Designing an antibody Fv against the PTS system N,N'-diacetylchitobiose-specific EIIA component

Target sequence: MDLEEQVMGIIINAGQSRSLCYEALRSAKAGDFSEADAKMHEAQHYAREAHLVQTQLIEADEGEGKTKMTLIMVHAQDHLMTSILAKELVTELIDLYRRH

Starting Fv: VH: EVQLQQPGPVLVKPGPSVKISCKASGFSLTNQVMHWVKQSHGKSLEWIGLVYGSERLAYYNQQFKGKATLTVDTSSSTAYMDLNSLTSEDSAVYYCTRLDMRTYIFYVWGTGTTVTVSS VL: QIVLTQSPALMAASPGEKVTITCSVSSSNIRAYYHWYQQKSETSPKPWIYGTSNLVSGVPVRFSGSGSGTSYSLTISSMEAEDAATYYCQQSTITRATFGGGTKLEIK

Predicted structure:
């Protein structure tokens, strides 16, 4: 698989996950927790898709540097990690709105 | 409602460049991609590439590398395509379009911009 | 490079006639999805069938799609005048799109 294509796949899936987390938070702020939960469930799918591509790259590298690392690949990791963090934080924020 | 607005027809001379806008409404371009498609008269649709958010992250069909440059300005909700070194082969209708992330179909298409390279 | 070959390139059908348009793919991709678009003169393509067989909302039930592997088809059970258009098949992934050459369908 083209490495540039894999990098874009990580970024696109991570971006979709973050967008859904933001939409879920907006739904929770409006009191629609059913919609918020549905959006967060959908966000998990895209975060998992992005992580699968990362896992494939790690496995192909075998811990021996067989995969050439580029700055754009490092940037894709930032997108993956920020999407995971966003999901975790929005989960807590939704819980906060739910208690009120 | 999701809409993609493009300018009307453009008449240009061979050699210089043209920049086509695609204004998005009804959604945010932040963390999203925009795709571009070329349709020549009497020919099929050709995928040009995609661009992600306001970052310098674009992925091109090999046939369009060096010909097209894709950018996004998220603050104005506008995607752009720049076509350089214009020839008559660049005369076509150009669409911006958005991919449905659940189905992977292009579910919203821009209004289309006809580029005519005279001579 | 993936090539989608549509057949026929041009055809005509009488009202009420069954129409079948085919799309042959040069190689299969298990991560790809296959779609159909309808395009009428002077307008942008319209999403018509997604994921091989699912009708886009508003598409008449006389349309259906089928296929697997490298062979896909769009079928109209009973041709109507409004169905005259050009139909495109597409292979799609998250980062790539490839279109067939189109089938122009005319009403007799």
């Amino acid at each position: 698989m083209d490495l540039e294509e894999q990098v874009m796949g990580i970024i696109i899936n991570a971006g979709q996950s973050r967008s859904l987390c933001y939409e879920a938070l907006r739904s929770a702020k409006a009191g629609d927790f059913s919609e918020a939960d549905a959006k967060m469930h959908e966000a998990q799918h895209y975060a998992r898709e992005a992580h699968l591509v990362q896992t494939q790259l790690i496995e192909a590298d075998e811990g021996e540097g067989k995969t050439k690392m580029t700055l754009i690949m490092v940037h894709a990791q930032d997108h993956l990690m920020t999407s995971i963090l966003a999901k975790e934080l929005v989960t807590e924020l939704i819980d906060l709105y739910r208690r009120h | 409602e999701v809409q993609l607005q493009q300018p009307g027809p453009v008449l240009v001379k061979p050699g210089p460049s043209v920049k086509i806008s695609c204004k998005a409404s009804g959604f945010s371009l932040t963390n999203q991609v925009m795709h571009w498609v070329k349709q020549s008269h009497g020919k099929s649709l050709e995928w040009i590439g995609l661009v992600y958010g306001s970052e310098r992250l674009a992925y091109y069909n090999q046939q369009f590398k060096g010909k097209a440059t894709l950018t996004v300005d998220t603050s104005s909700s506008t995607a752009y395509m720049d076509l350089n070194s214009l020839t008559s082969e660049d005369s076509a209708v150009y669409y911006c379009t958005r991919l449905d992330m659940r189905t992977y179909i292009f579910y919203v298409w821009g209004t289309g911009t006809t580029v005519t390279v005279s001579s | 490079q993936i090539v989608l070959t549509q057949s026929p390139a041009l055809m005509a059908a009488s009202p009420g006639e069954k129409v079948t348009i085919t799309c042959s793919v040069s190689s299969s991709n298990i991560r790809a999805y296959y779609h159909w678009y309808q395009q009428k003169s002077e307008t942008s393509p319209k999403p018509w069938i997604y994921g091989t067989s699912n009708l886009v909302s508003g598409v008449p039930v006389r349309f259906s799609g089928s296929g697997s592997g490298t062979s896909y088809s769009l079928t109209i059970s009973s041709m109507e005048a409004e169905d005259a258009a050009t139909y495109y098949c597409q292979q799609s992934t998250i980062t790539r799109a490839t279109f067939g050459g189109g089938t122009k369908l005319e009403i007799k």

The site on this EIIA protein is mostly helical. It includes nonpolar Met8, Ile11 and Ile12, acidic Asp2, Glu4 and Glu5, a stretch from Glu42 to Gln56, and His75 and His79. Binder residues are marked VH or VL, unmarked residues are the target's, and numbering is sequential along each chain. All structures and binding effects here are computed, not measured.

1. VH Leu57 touches Met8, Ile11, Ile72 and His75, VL Arg31 grazes Met1, and VL Thr95 hydrogen-bonds to Glu5 and touches Met8. Should VH L57I with VL R31F and T95I bind worse than the start? Yes, it is predicted to. VL Phe31 reaches Leu52, Val53 and Gln56, and VL Ile95 trades the hydrogen bond for Ile12 contact. VH Ile57 loses Ile72 and His75, which may outweigh those gains.

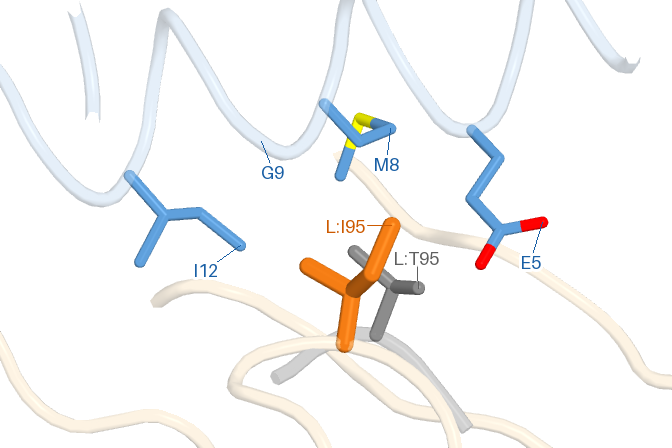
VL T95I beside Glu5, Met8 and Ile12, with the old side chain gray, the new one orange and target residues blue. Throughout, dashed lines are the polar contacts of just the one model drawn; some don't hold up in repeat predictions, and the text doesn't count them.

2. VH Glu55 hydrogen-bonds to His75 and His79, VH Ala58 brushes Glu4, and VL Ile94 rests on Ile12. Could VH E55Y and A58L with VL I94S cost the binder some grip? Yes, the predicted grip loosens greatly. The variant cannot be placed reliably on the target, so contacts offer no explanation.

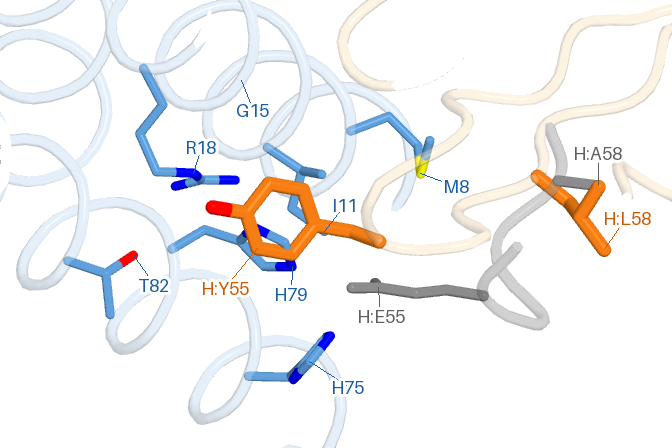
VH E55Y and A58L overlaid on the earlier design's pose, with Met8, His75 and His79.

3. VH Tyr52 touches Ile11, Gly15 and His79 and hydrogen-bonds to Arg18. VH Tyr59 covers Glu4, Glu5 and Met8, and VH Arg102 forms a salt bridge with Glu42. Would you keep or drop VH Y52R, Y59K and R102D? Drop them, as predicted binding suffers. VH Arg52 hydrogen-bonds to Gln16 and the Gly15 backbone, VH Lys59 retains only Met8, and VH Asp102 loses the bridge. Lost aromatic packing and charge pairing may both matter.

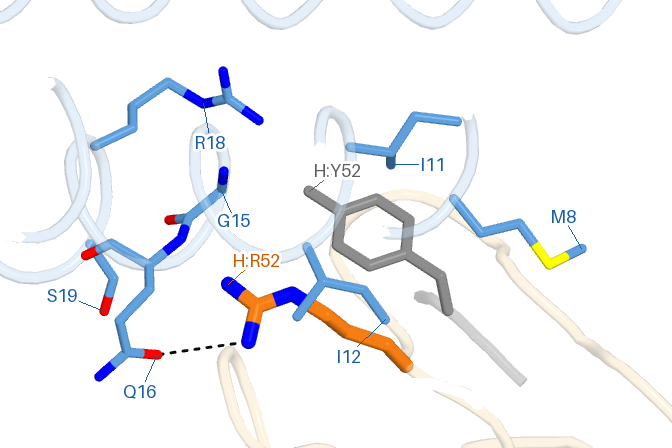
VH Y52R near Ile11, Gly15, Gln16 and Arg18.

4. VH Tyr52 and VL Ile94 sit as above, while VL Arg96 pairs with Glu5. Would VH Y52K with VL I94F and R96D bind less well than the best design so far? Yes, far less well in the prediction. VH Lys52 lies on Ile11 and Ile12, and VL Phe94 on Gly9 and Ile12. VL Asp96 makes no lasting contact, perhaps repelled by the acidic patch.

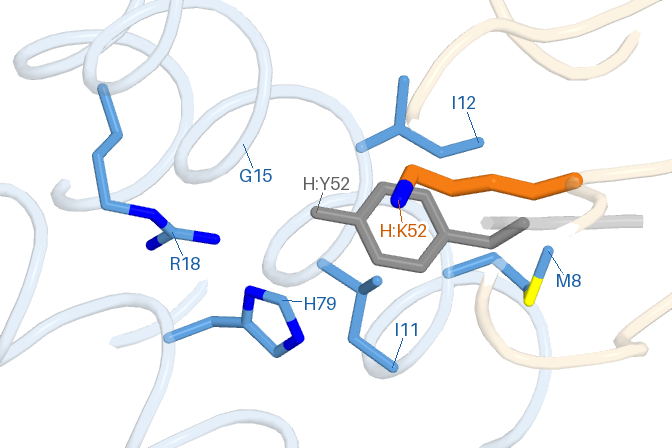
VH Y52K near Ile11, Ile12, Arg18 and His79.

5. VH Tyr59 covers Glu4, Glu5 and Met8, VH Arg102 pairs with Glu42, and VL Ile94 meets Ile12. How would binding shift with VH Y59N and R102D plus VL I94G? It is expected to weaken. The new residues at most skim the target, suggesting that shorter replacements cannot fill these positions.

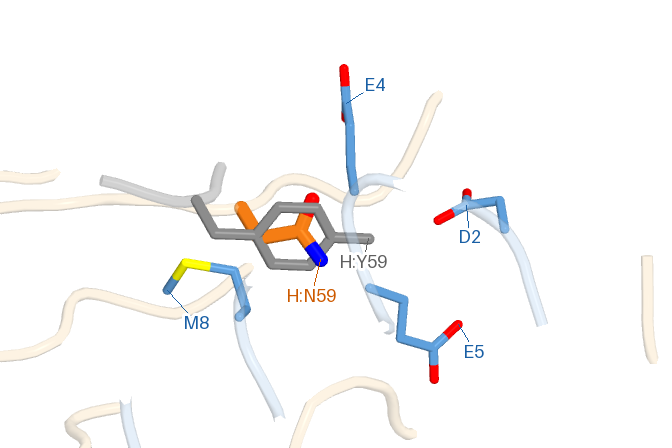
VH Y59N beside Asp2, Glu4, Glu5 and Met8.

6. VH Asn31 contacts Gly15 and Arg18, VH Ala58 brushes Glu4, and VH Met101 lies against Ile12, Gln16 and Tyr46. Should VH N31H, A58N and M101L make binding worse? No, it is predicted to stay about the same. VH His31 meets Gln16 and Ser19, VH Asn58 has no stable partner, and VH Leu101 loses Tyr46. A new salt bridge from VL Arg31 to Glu5 may help compensate.

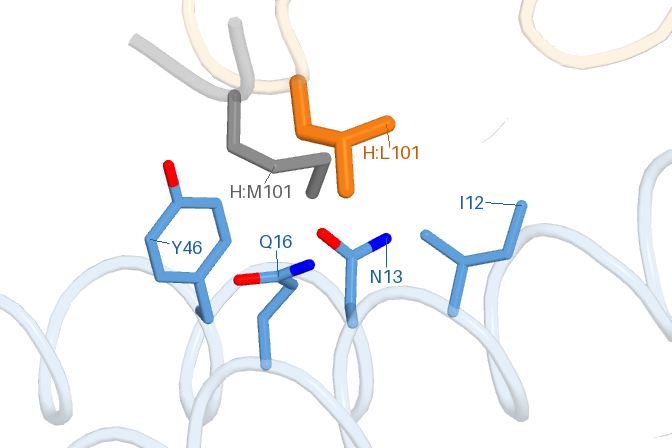
VH M101L beside Ile12, Gln16 and Tyr46.

7. VL Arg31 grazes Met1, and VL Thr95 touches Met8 and hydrogen-bonds to Glu5. Could VL R31L and T95V loosen the grip? No, the modelled grip tightens, and both swaps carry forward. VL Leu31 settles against Leu52, while VL Val95 still touches Glu5 and Met8 without the hydrogen bond. Nonpolar side chains plausibly suit Leu52 and Met8, though neither swap can take sole credit. VH Tyr104 also gains a hydrogen bond to His45.

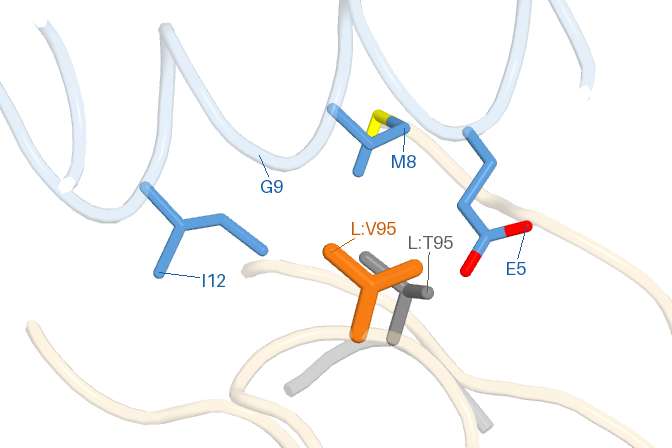
VL T95V beside Glu5, Met8 and Ile12.

8. With VH Tyr104 now bonded to His45, would you keep or drop VH Y104K? Keep it, as predicted binding improves, making this the best design so far. VH Lys104 forms a salt bridge with Glu49, and VH Arg102 exchanges its Glu42 bridge for contacts with His45 and Tyr46. A flexible, positive side chain probably suits this acidic stretch.

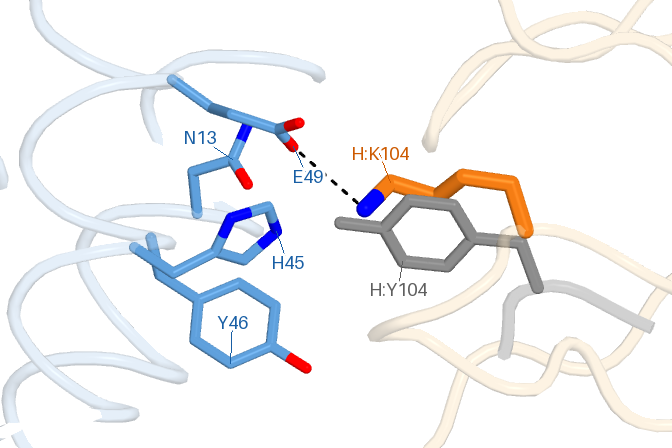
VH Y104K near His45, Tyr46 and Glu49.

9. VH Tyr59 now hydrogen-bonds to Asp2 besides covering Glu4, Glu5 and Met8. Would the VH Y59W variant bind less well? Yes, according to the prediction. Tryptophan covers the same patch without that bond, and salt bridges from VH Lys65 to Glu4 and VL Arg96 to Asp2 disappear. Tyrosine's hydroxyl and size both seem to matter.

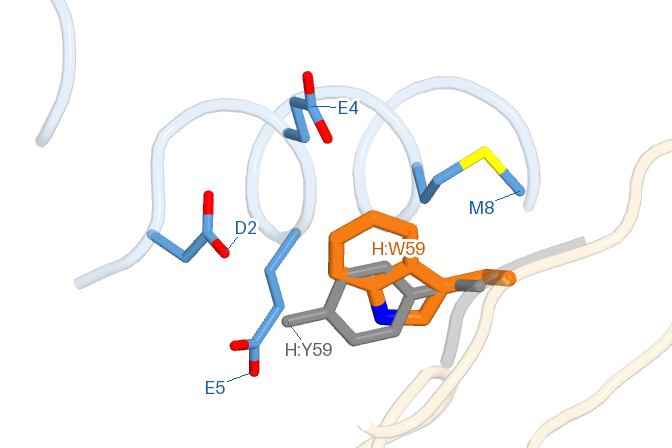
VH Y59W beside Asp2, Glu4, Glu5 and Met8.

10. VL Asn29 only skims Met1 and Gln56. How would binding shift with VL N29E? It is predicted to stay about level, and the swap is set aside. VL Glu29 merely grazes Met1, probably too peripheral a contact to matter much.

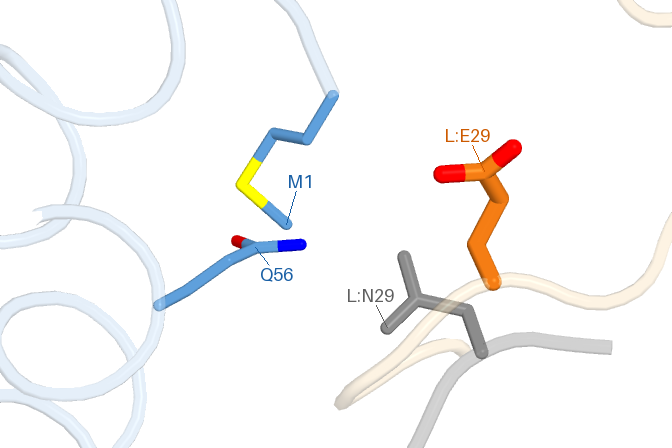
VL N29E near Met1 and Gln56.

11. VH Leu99 and VH Thr103 have no lasting target contact, and VL Asn29 remains at the edge. Should VH L99P and T103S with VL N29E bind worse than the best design so far? No, the variant is predicted to bind better, and all three swaps carry forward. The new residues hardly engage the target, so their contacts do not explain the gain. Since VL N29E alone changes little, the VH swaps may help by shaping the CDR-H3 loop.

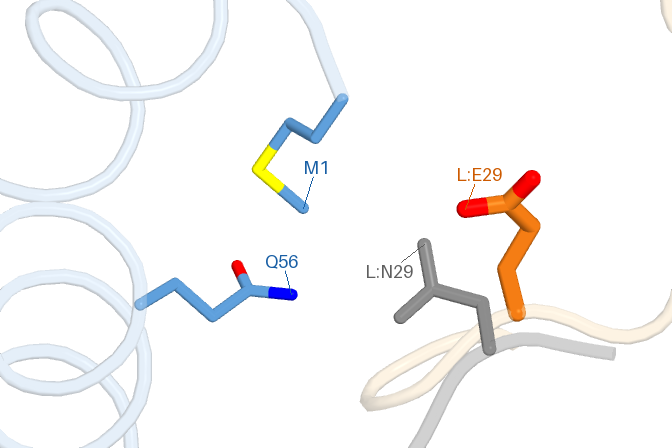
VL N29E with Met1 and Gln56.

12. VH Leu57 touches Met8 and Ile72, VH Met101 touches Gln16 and Tyr46, and VH Arg102 again pairs with Glu42 while hydrogen-bonding to His45 and Tyr46. Could VH L57M, M101W and R102F cost some grip? Yes, the computed grip loosens. VH Met57 adds Ile11 and VH Trp101 adds Ile12, but VH Phe102 loses the Glu42 bridge and His45 hydrogen bond. Extra packing apparently fails to repay those polar losses.

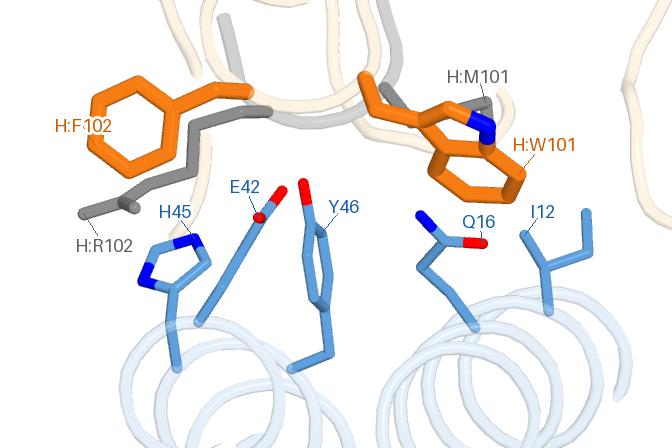
VH M101W and R102F near Ile12, Glu42, His45 and Tyr46.

13. VL Ile94 nestles among Ile12, Asn13 and Tyr46. Would you keep or drop VL I94F? Drop it, as modelled binding suffers. The ring loses Ile12, and both VH Lys104 and VL Leu31 lose their interactions with Glu49. Its bulk may disturb the neighboring loops.

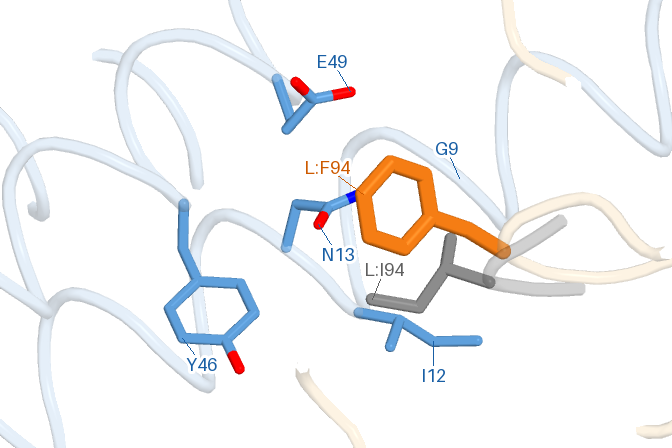
VL I94F near Ile12, Asn13, Tyr46 and Glu49.

14. VH Gly53 has no regular target partner, while VL Tyr33 hydrogen-bonds to Glu49. Would VH G53P with VL Y33E bind less well? No, it is expected to bind about as well, and neither swap is carried forward. Neither new residue holds a target contact. The lost bond seems dispensable, perhaps because VH Lys104 still pairs with Glu49.

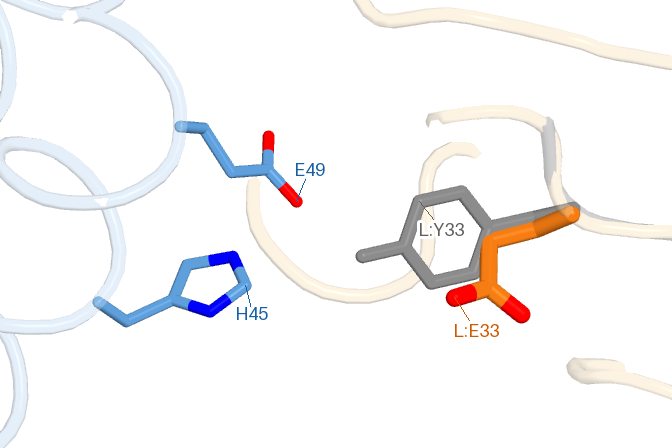
VL Y33E near His45 and Glu49.

15. VH Val33 touches Ile12, VH Glu55 hydrogen-bonds to His75 and His79, and VH Tyr59 spans the acidic patch and Met8. How would binding shift with VH V33L, E55I and Y59H? It is predicted to weaken. VH Leu33 keeps Ile12, VH Ile55 trades the histidines for Ile11, and VH His59 bonds to Glu4 and Glu5 but leaves Asp2 and Met8. Either exchange could contribute.

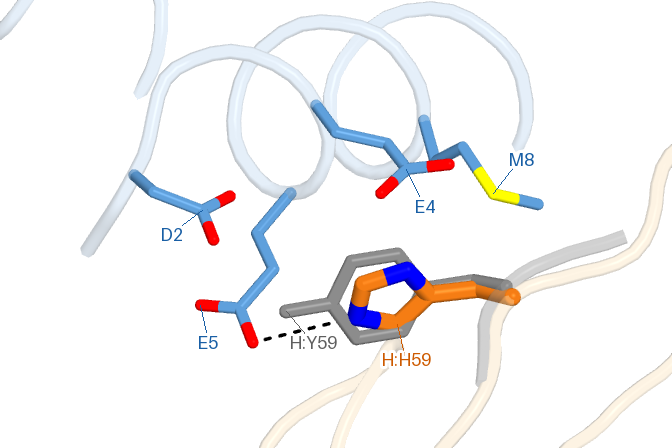
VH Y59H beside Asp2, Glu4, Glu5 and Met8.

The best design overall is variant 11, carrying VH L99P, T103S and Y104K with VL N29E, R31L and T95V. It is predicted to bind far better than the start, with a confidently modelled interface.

Final Fv: VH: EVQLQQPGPVLVKPGPSVKISCKASGFSLTNQVMHWVKQSHGKSLEWIGLVYGSERLAYYNQQFKGKATLTVDTSSSTAYMDLNSLTSEDSAVYYCTRPDMRSKIFYVWGTGTTVTVSS VL: QIVLTQSPALMAASPGEKVTITCSVSSSEILAYYHWYQQKSETSPKPWIYGTSNLVSGVPVRFSGSGSGTSYSLTISSMEAEDAATYYCQQSTIVRATFGGGTKLEIK

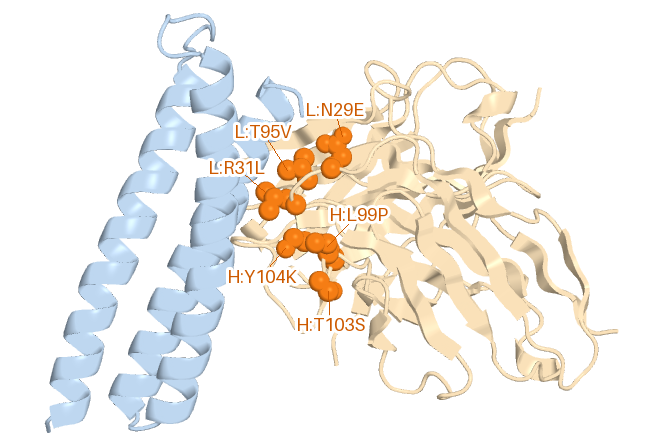
The final complex, with the target pale blue, the binder pale orange and side chains that differ from the start as orange spheres.

The predictions favor nonpolar cover for Met8, Ile11 and Ile12, supplied by VH Val33, VH Tyr52, VH Leu57, VL Ile94 and VL Val95. VH Met101 extends the packing to Tyr46, and VL Leu31 to Leu52. Around this, they favor positive side chains facing acids: VH Lys104 at Glu49, VH Arg102 at Glu42, VH Lys65 at Glu4 and VL Arg96 at Glu5. VH Tyr59 adds a hydrogen bond to Asp2, and VH Glu55 bonds to His75 and His79.

Single swaps give the clearest support for lysine at VH 104, tyrosine at VH 59 and isoleucine at VL 94, and argue against extra bulk at the latter two. Combined swaps suggest, less firmly, avoiding acids at VH 102 and VL 96, positive side chains at VH 52, very small residues at VL 94, and the loss of VH Glu55.